A nanobody against the KfrA N-terminal DNA-binding domain

An arginine stood out from one helix of the target, offering a positive charge for pairing and a long hydrocarbon stem for packing. The target was a bacterial KfrA N-terminal DNA-binding domain-containing protein, and the binder was a nanobody. All structures and outcomes here were computed, and none was tested at the bench.

The target's sequence was: MPNSYADVVERLCGEFDGRVPLSTVTQIVRQCYREASCTDSLANPNPPELEGLARKRLLTLSTSGGKTGSGDDTP

The starting nanobody was: EVQLVESGGGVVQPGGSLRLSCAASGFTFSDYDMYWYRQAAGIERELIASIADFDVKVYVDSVKGRFTISRDNSENTMYLQMNSLRAEDTGLYYCAAISVDSTKLGEPDYWGQGTLVTVSS

Computed backbone of the complex, before any changes:
Amino acid sequence: MPNSYADVVERLCGEFDGRVPLSTVTQIVRQCYREASCTDSLANPNPPELEGLARKRLLTLSTSGGKTGSGDDTP
Amino acid sequence: EVQLVESGGGVVQPGGSLRLSCAASGFTFSDYDMYWYRQAAGIERELIASIADFDVKVYVDSVKGRFTISRDNSENTMYLQMNSLRAEDTGLYYCAAISVDSTKLGEPDYWGQGTLVTVSS
């Protein structure tokens, strides 16, 4: 189980290594953190909850396919 | 208008150390994720380190334990301390910024010009 925001990012970067760039993992985790923080102004999401939210979005991103797109010409 | 200017590159022996700087103007660091990339000859530019909200720092395995990213908000400057340098660390080092609000995942909004690091005996 992750113990901190940094631990969440590190774990997900390793989990999605070769599939999702480090910068994209960082962006997704921040987006999840900010959304949860805005919804609950009294508390930040705990690290395991944040990891779960971010993993869900990263899985969607990595499985959507067809988005490898910039500069991708099949011929 | 945003500018990123790298400095601190040079020639160093294996096992040596260098400290790179990236001076930013035209934005507040809290509005951006900051990154270091490197590019060796004949290889695509690779992301090696990041610093984001709450000074969260992430590194690729090849530099973890040897490189340390940091920033000084009062100077709008990011740093990369590189220790235990190896020949394979030779390359052009770029800083880059991605807006925290960007929907273009993984594509930097701004790049510096690069600073050359050469590790040779």
């Amino acid at each position: 189980m992750p113990n901190s925001y940094a631990d969440v990012v590190e774990r997900l970067c390793g989990e999605f290594d070769g599939r999702v760039p480090l910068s994209t993992v960082t962006q997704i985790v921040r987006q999840c953190y900010r959304e949860a923080s805005c919804t609950d102004s009294l508390a930040n999401p705990n690290p395991p909850e944040l990891e779960g939210l971010a993993r869900k979005r990263l899985l969607t991103l990595s499985t959507s396919g067809g988005k490898t797109g910039s500069g991708d010409d099949t011929p | 208008e945003v500018q990123l200017v790298e400095s601190g590159g040079g020639v160093v022996q294996p096992g040596g150390s260098l400290r790179l700087s990236c001076a930013a103007s035209g934005f507040t660091f809290s509005d951006y994720d900051m990154y270091w990339y490197r590019q060796a000859a004949g290889i695509e530019r690779e992301l090696i380190a990041s610093i984001a909200d709450f000074d969260v720092k992430v590194y690729v395995d090849s530099v973890k334990g040897r490189f340390t990213i940091s920033r000084d908000n009062s100077e709008n400057t990011m740093y990369l301390q590189m220790n235990s340098l190896r020949a394979e660390d030779t390359g052009l080092y770029y800083c880059a910024a991605i807006s925290v609000d960007s929907t273009k995942l993984g594509e930097p909004d701004y790049w510096g010009q690069g600073t050359l690091v050469t590790v040779s005996s």

With each chain numbered sequentially, that arginine was target R30. At the start, binder D33 and D53 formed salt bridges with it, while binder D101 paired with target R34. Binder V56 in CDR2 and L105 in CDR3 covered separate helical patches. Each trial made replacements in the template, the best design up to that point.

Trial 1 combined V100I and D101E in CDR3, and predicted affinity increased. Isoleucine kept valine's packing against target R30 and added a backbone hydrogen bond to target R34, while glutamate preserved the salt bridge to R34. The larger side chains may have seated the loop better, though neither could be credited alone. Both entered the template.

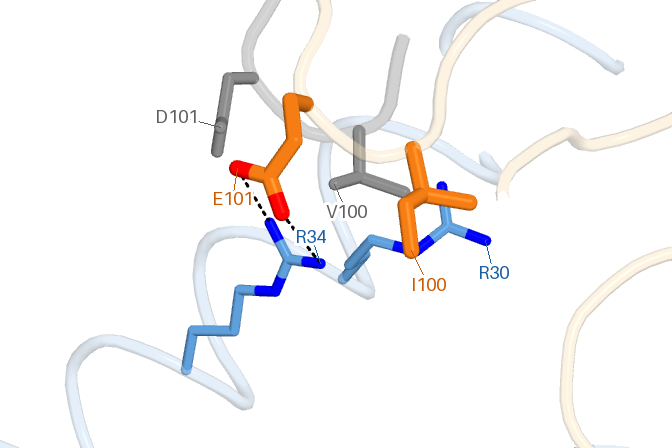
V100I and D101E are shown with target R30 and R34, with old side chains gray, new ones orange and target residues blue. Dashes in these pictures mark polar contacts in a single prediction; the text counts only contacts that most of the models share.

Trial 2, S102T in CDR3, gave a much poorer predicted binder. Serine had only grazed target Q27 and Q31, and the threonine variant could not be placed reliably. Such light contacts did not explain so large a loss.

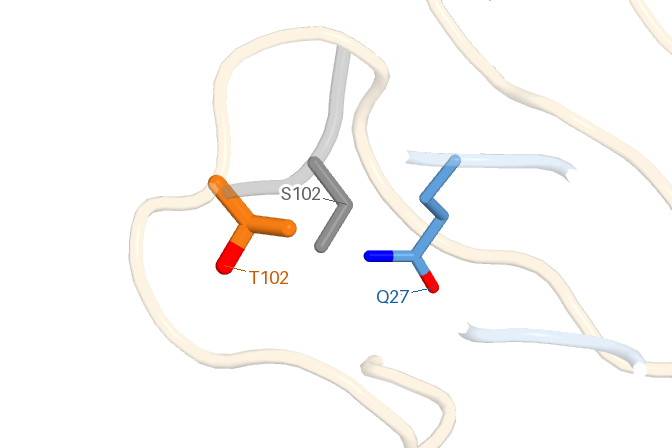
S102T is shown beside target Q27.

Trial 3 paired V56T in CDR2 with G106Q in CDR3 and scored below the template. Valine had rested on target Y5, A6 and V9, and glycine's backbone had hydrogen-bonded to target Q27. The new arrangement was uncertain. A hydroxyl on a nonpolar patch could have been costly, as could a side chain where there had been none.

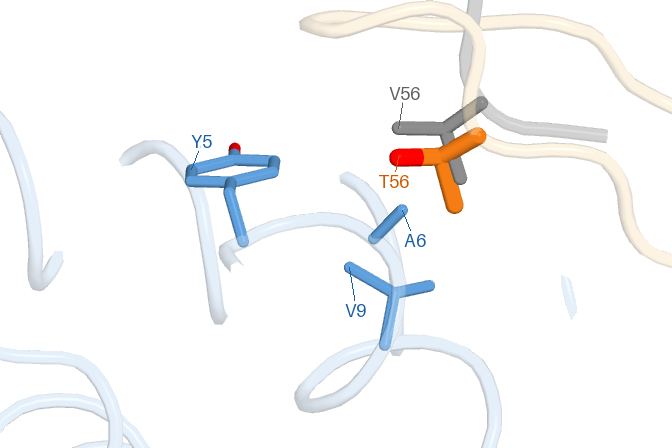
V56T is shown with target Y5, A6 and V9.

Trial 4, V56L with L105N, was disfavored by the calculation. Binder L105 had lain against target T24, Q27 and I28, and asparagine offered less nonpolar surface, while leucine changed the shape facing target Y5, A6 and V9. No dependable complex emerged, and either replacement might have been responsible.

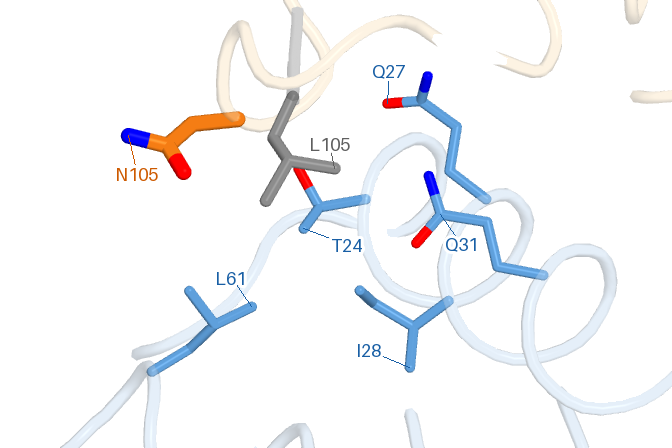
L105N is shown among target T24, Q27, I28, Q31 and L61.

In trial 5, I100L, predicted affinity decreased. Isoleucine had engaged target R30 and R34, but leucine's contacts could not be established. Valine and isoleucine both branch next to the backbone and both had packed against R30, so that shape may have suited the position.

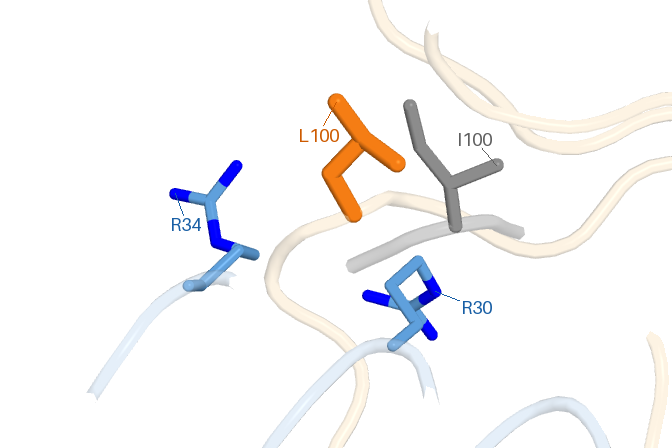
I100L appears with target R30 and R34.

Trial 6, V56I, was predicted to be severely damaging. Only a methylene group was added to the side chain on target Y5, A6 and V9, yet the nanobody's placement became uncertain. The patch apparently left little spare room.

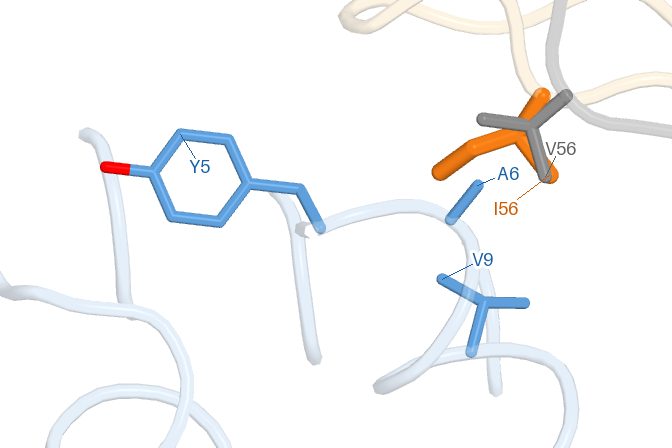
V56I appears beside target Y5, A6 and V9.

Trial 7 introduced I98H in CDR3 and produced a poorer predicted binder. Isoleucine had merely brushed target S23 and Q27, and histidine yielded no clear binding mode. The contacts explained little, although isoleucine might have supported the loop itself.

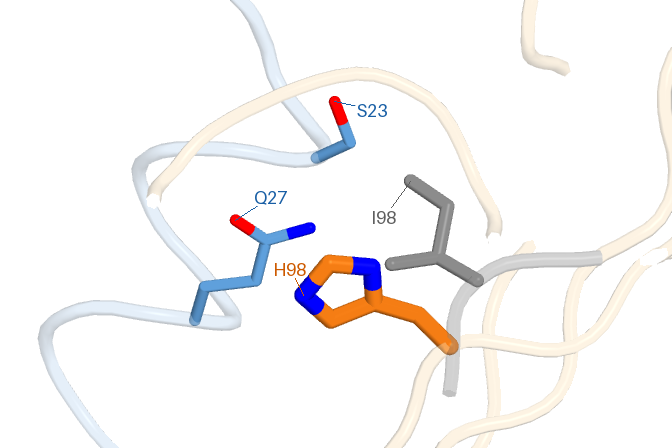
I98H is drawn with target S23 and Q27.

Trial 8, D33S in CDR1, scored far below the template. Aspartate had formed a salt bridge with target R30, which a neutral serine could not supply. The variant's geometry was unresolved, but the missing charge was a likely cause.

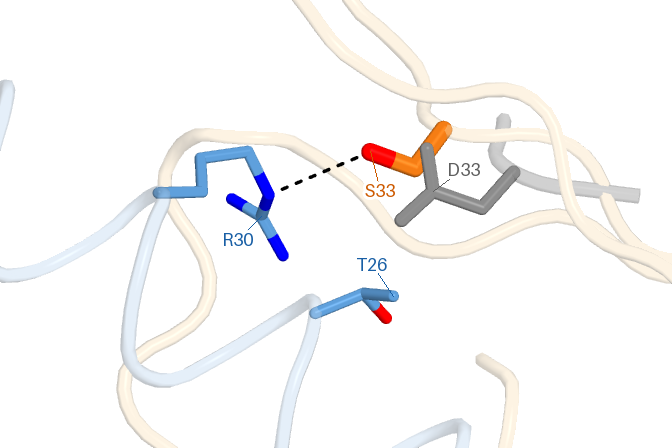
D33S is shown near target T26 and R30.

Trial 9, K104R in CDR3, was predicted to be tolerated, scoring about level with the template. Both residues hydrogen-bonded to target Q27 through the backbone, which probably made the choice between two long, positive side chains unimportant. The template kept lysine.

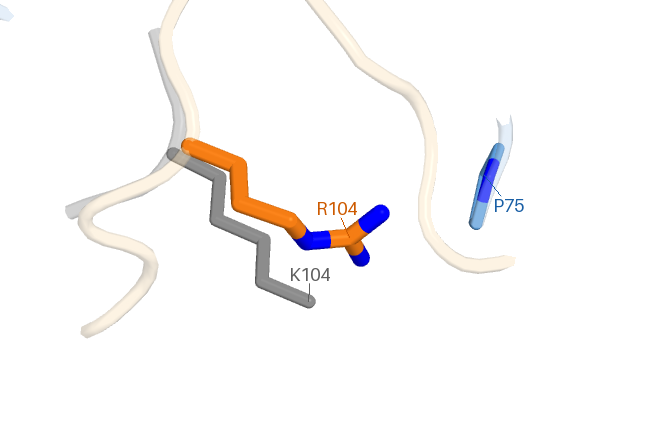
K104R is drawn with target P75.

Trial 10 combined I100V with E101T and was strongly disfavored by the calculation. It reverted the residue whose backbone had bonded to target R34 and removed the charge that had paired with the same arginine. No trustworthy structure resulted, and the two effects could not be separated.

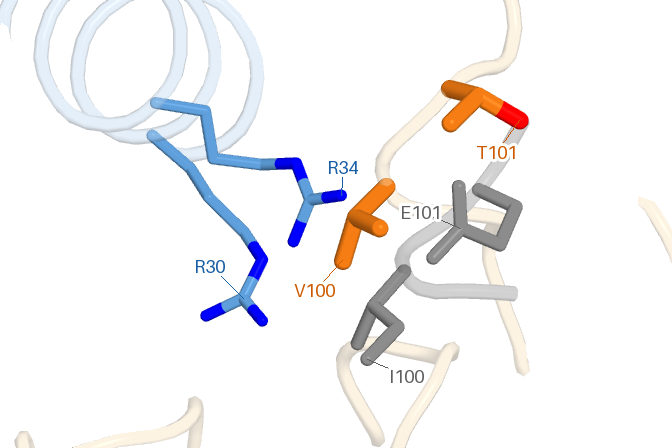
I100V and E101T appear with target R30 and R34.

Trial 11, A52E in CDR2 with E101Y, was predicted to be damaging. Alanine had sat just within reach of target T26 and R30, and binder E101 had paired with target R34. Glutamate at 52 may have been crowded, or the lost charge at 101 may have mattered, but the modelled complex was too uncertain to say.

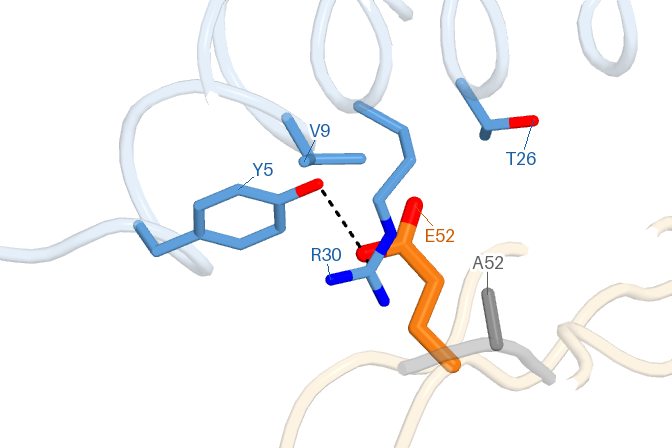
A52E is shown among target Y5, V9, T26 and R30.

Trial 12, D53E in CDR2, was favored by the calculation. Glutamate retained the salt bridge to target R30 and also packed against it, which the template's aspartate had not done. The extra methylene plausibly let the acid lie along the arginine while still reaching its charge. E53 was carried forward.

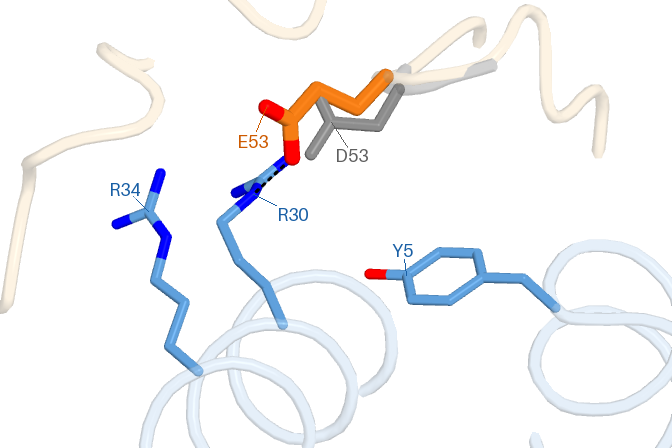
D53E is drawn with target Y5, R30 and R34.

In trial 13, A52W with I98L, predicted affinity decreased sharply. Both original residues had made only glancing contacts, alanine with target T26 and R30 and isoleucine with target S23 and Q27. The variant had no well-defined position on the target. Tryptophan's bulk was a reasonable suspect, but leucine could have contributed.

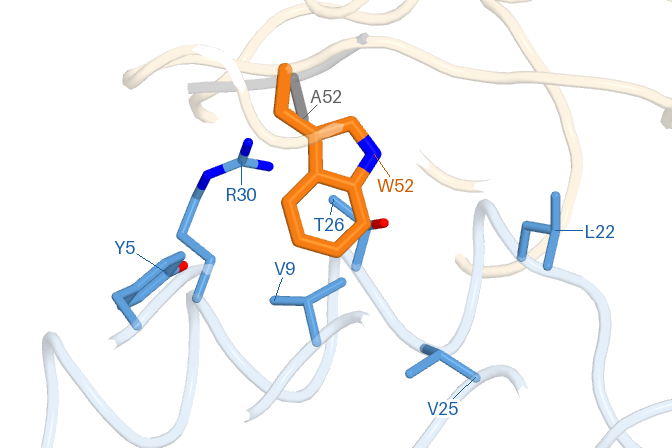
A52W is laid onto the earlier design's pose, with target Y5, V9, L22, V25, T26 and R30.

Trial 14, G106E, gave a far poorer predicted binder. Glycine's backbone had bonded to target Q27, whereas no contacts could be assigned with confidence to glutamate. Together with the earlier variant carrying glutamine here, this suggested that the loop needed glycine's small size or flexibility.

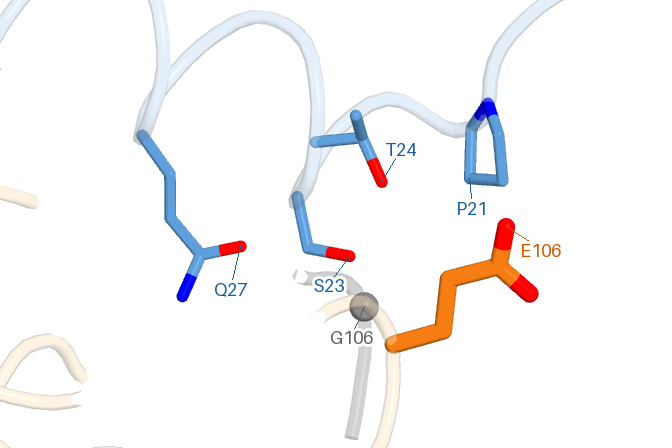
G106E appears beside target P21, S23, T24 and Q27.

Trial 15 combined Y35H in CDR1 with E101Y and scored far above the template. Histidine lay against target S23 as tyrosine had, while binder Y101 gave up the salt bridge and only skimmed target R34. Elsewhere, binder F54 regained packing against target Y33, a contact present at the start, and binder V58 gained packing against target V9. A smaller ring at 35 may have let CDR2 settle closer, but neither replacement was tried alone. E101Y had also appeared in a disfavored pair, so the company it kept evidently mattered. Both replacements joined the template.

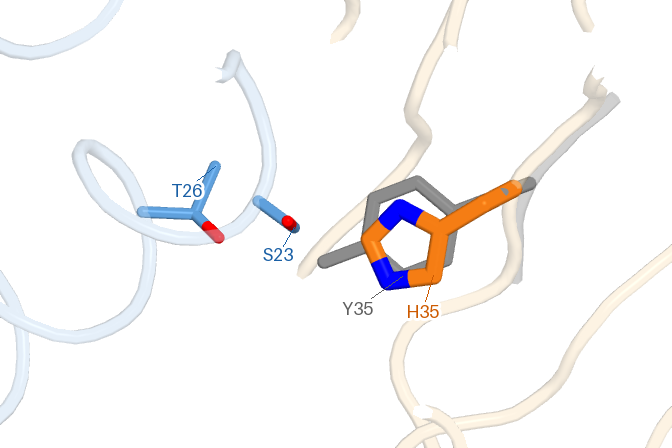
Y35H is shown with target S23 and T26.

Trial 16, V56M with K104S, was predicted to be highly damaging. Valine had covered target Y5, A6 and V9, and lysine's backbone had bonded to target Q27, but the variant's interface could not be defined. Crowding by methionine would have fitted the isoleucine result, although an effect of serine could not be excluded.

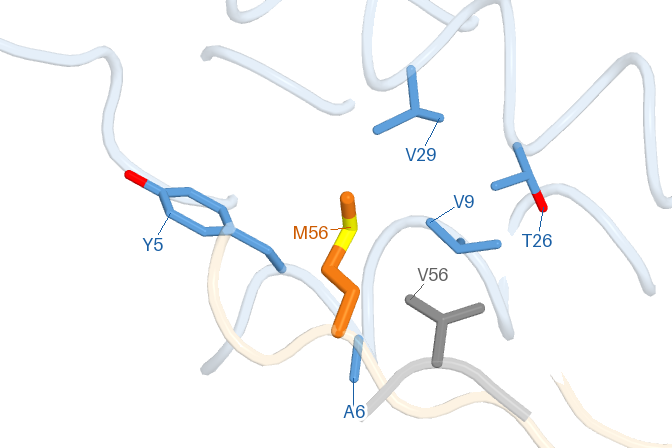
V56M is drawn among target Y5, A6, V9, T26 and V29.

The best design overall came from trial 15 and carried Y35H, D53E, V100I and D101Y relative to the start. It was a far better predicted binder than the starting nanobody, with a confidently modelled interface.

Its sequence was: EVQLVESGGGVVQPGGSLRLSCAASGFTFSDYDMHWYRQAAGIERELIASIAEFDVKVYVDSVKGRFTISRDNSENTMYLQMNSLRAEDTGLYYCAAISIYSTKLGEPDYWGQGTLVTVSS

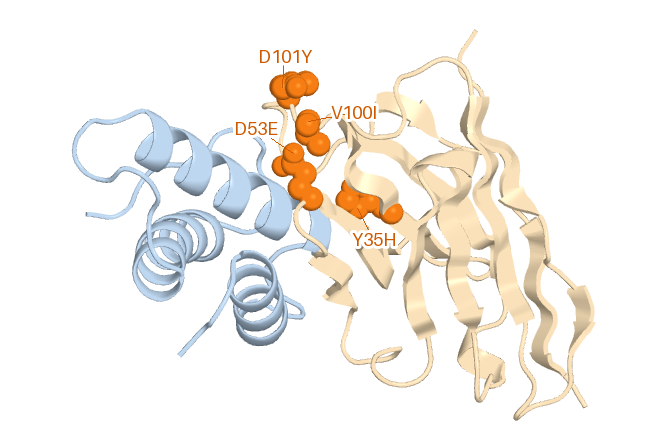
The whole final complex is shown with the target pale blue, the binder pale orange and the side chains that differ from the start as orange spheres.

So what did this target want from a binder? The predictions favored surrounding target R30 with two acids and a branched nonpolar side chain: aspartate at binder position 33, glutamate at 53 and isoleucine at 100. They favored histidine at 35, against target S23, together with tyrosine at 101, and in that combination a salt bridge to target R34 was dispensable.

The favored design also provided closely fitted nonpolar cover, with binder V56 on target Y5, A6 and V9 and binder L105 on target T24, Q27 and I28. Binder F54 met target Y5 and Y33, and binder L47, V58 and V60 gathered around target L22, although those positions were never varied. The backbone at binder 104 and 106 held target Q27, with lysine or arginine acceptable at the first and glycine preferred at the second.

The predictions argued against removing the charge at binder 33, enlarging V56 or replacing G106 and, less firmly because the evidence came from pairs, against bulk at 52 or polarity at 105. They also disfavored I98H, I100L and S102T, so neither a light contact nor a conservative replacement guaranteed that a change would be tolerated.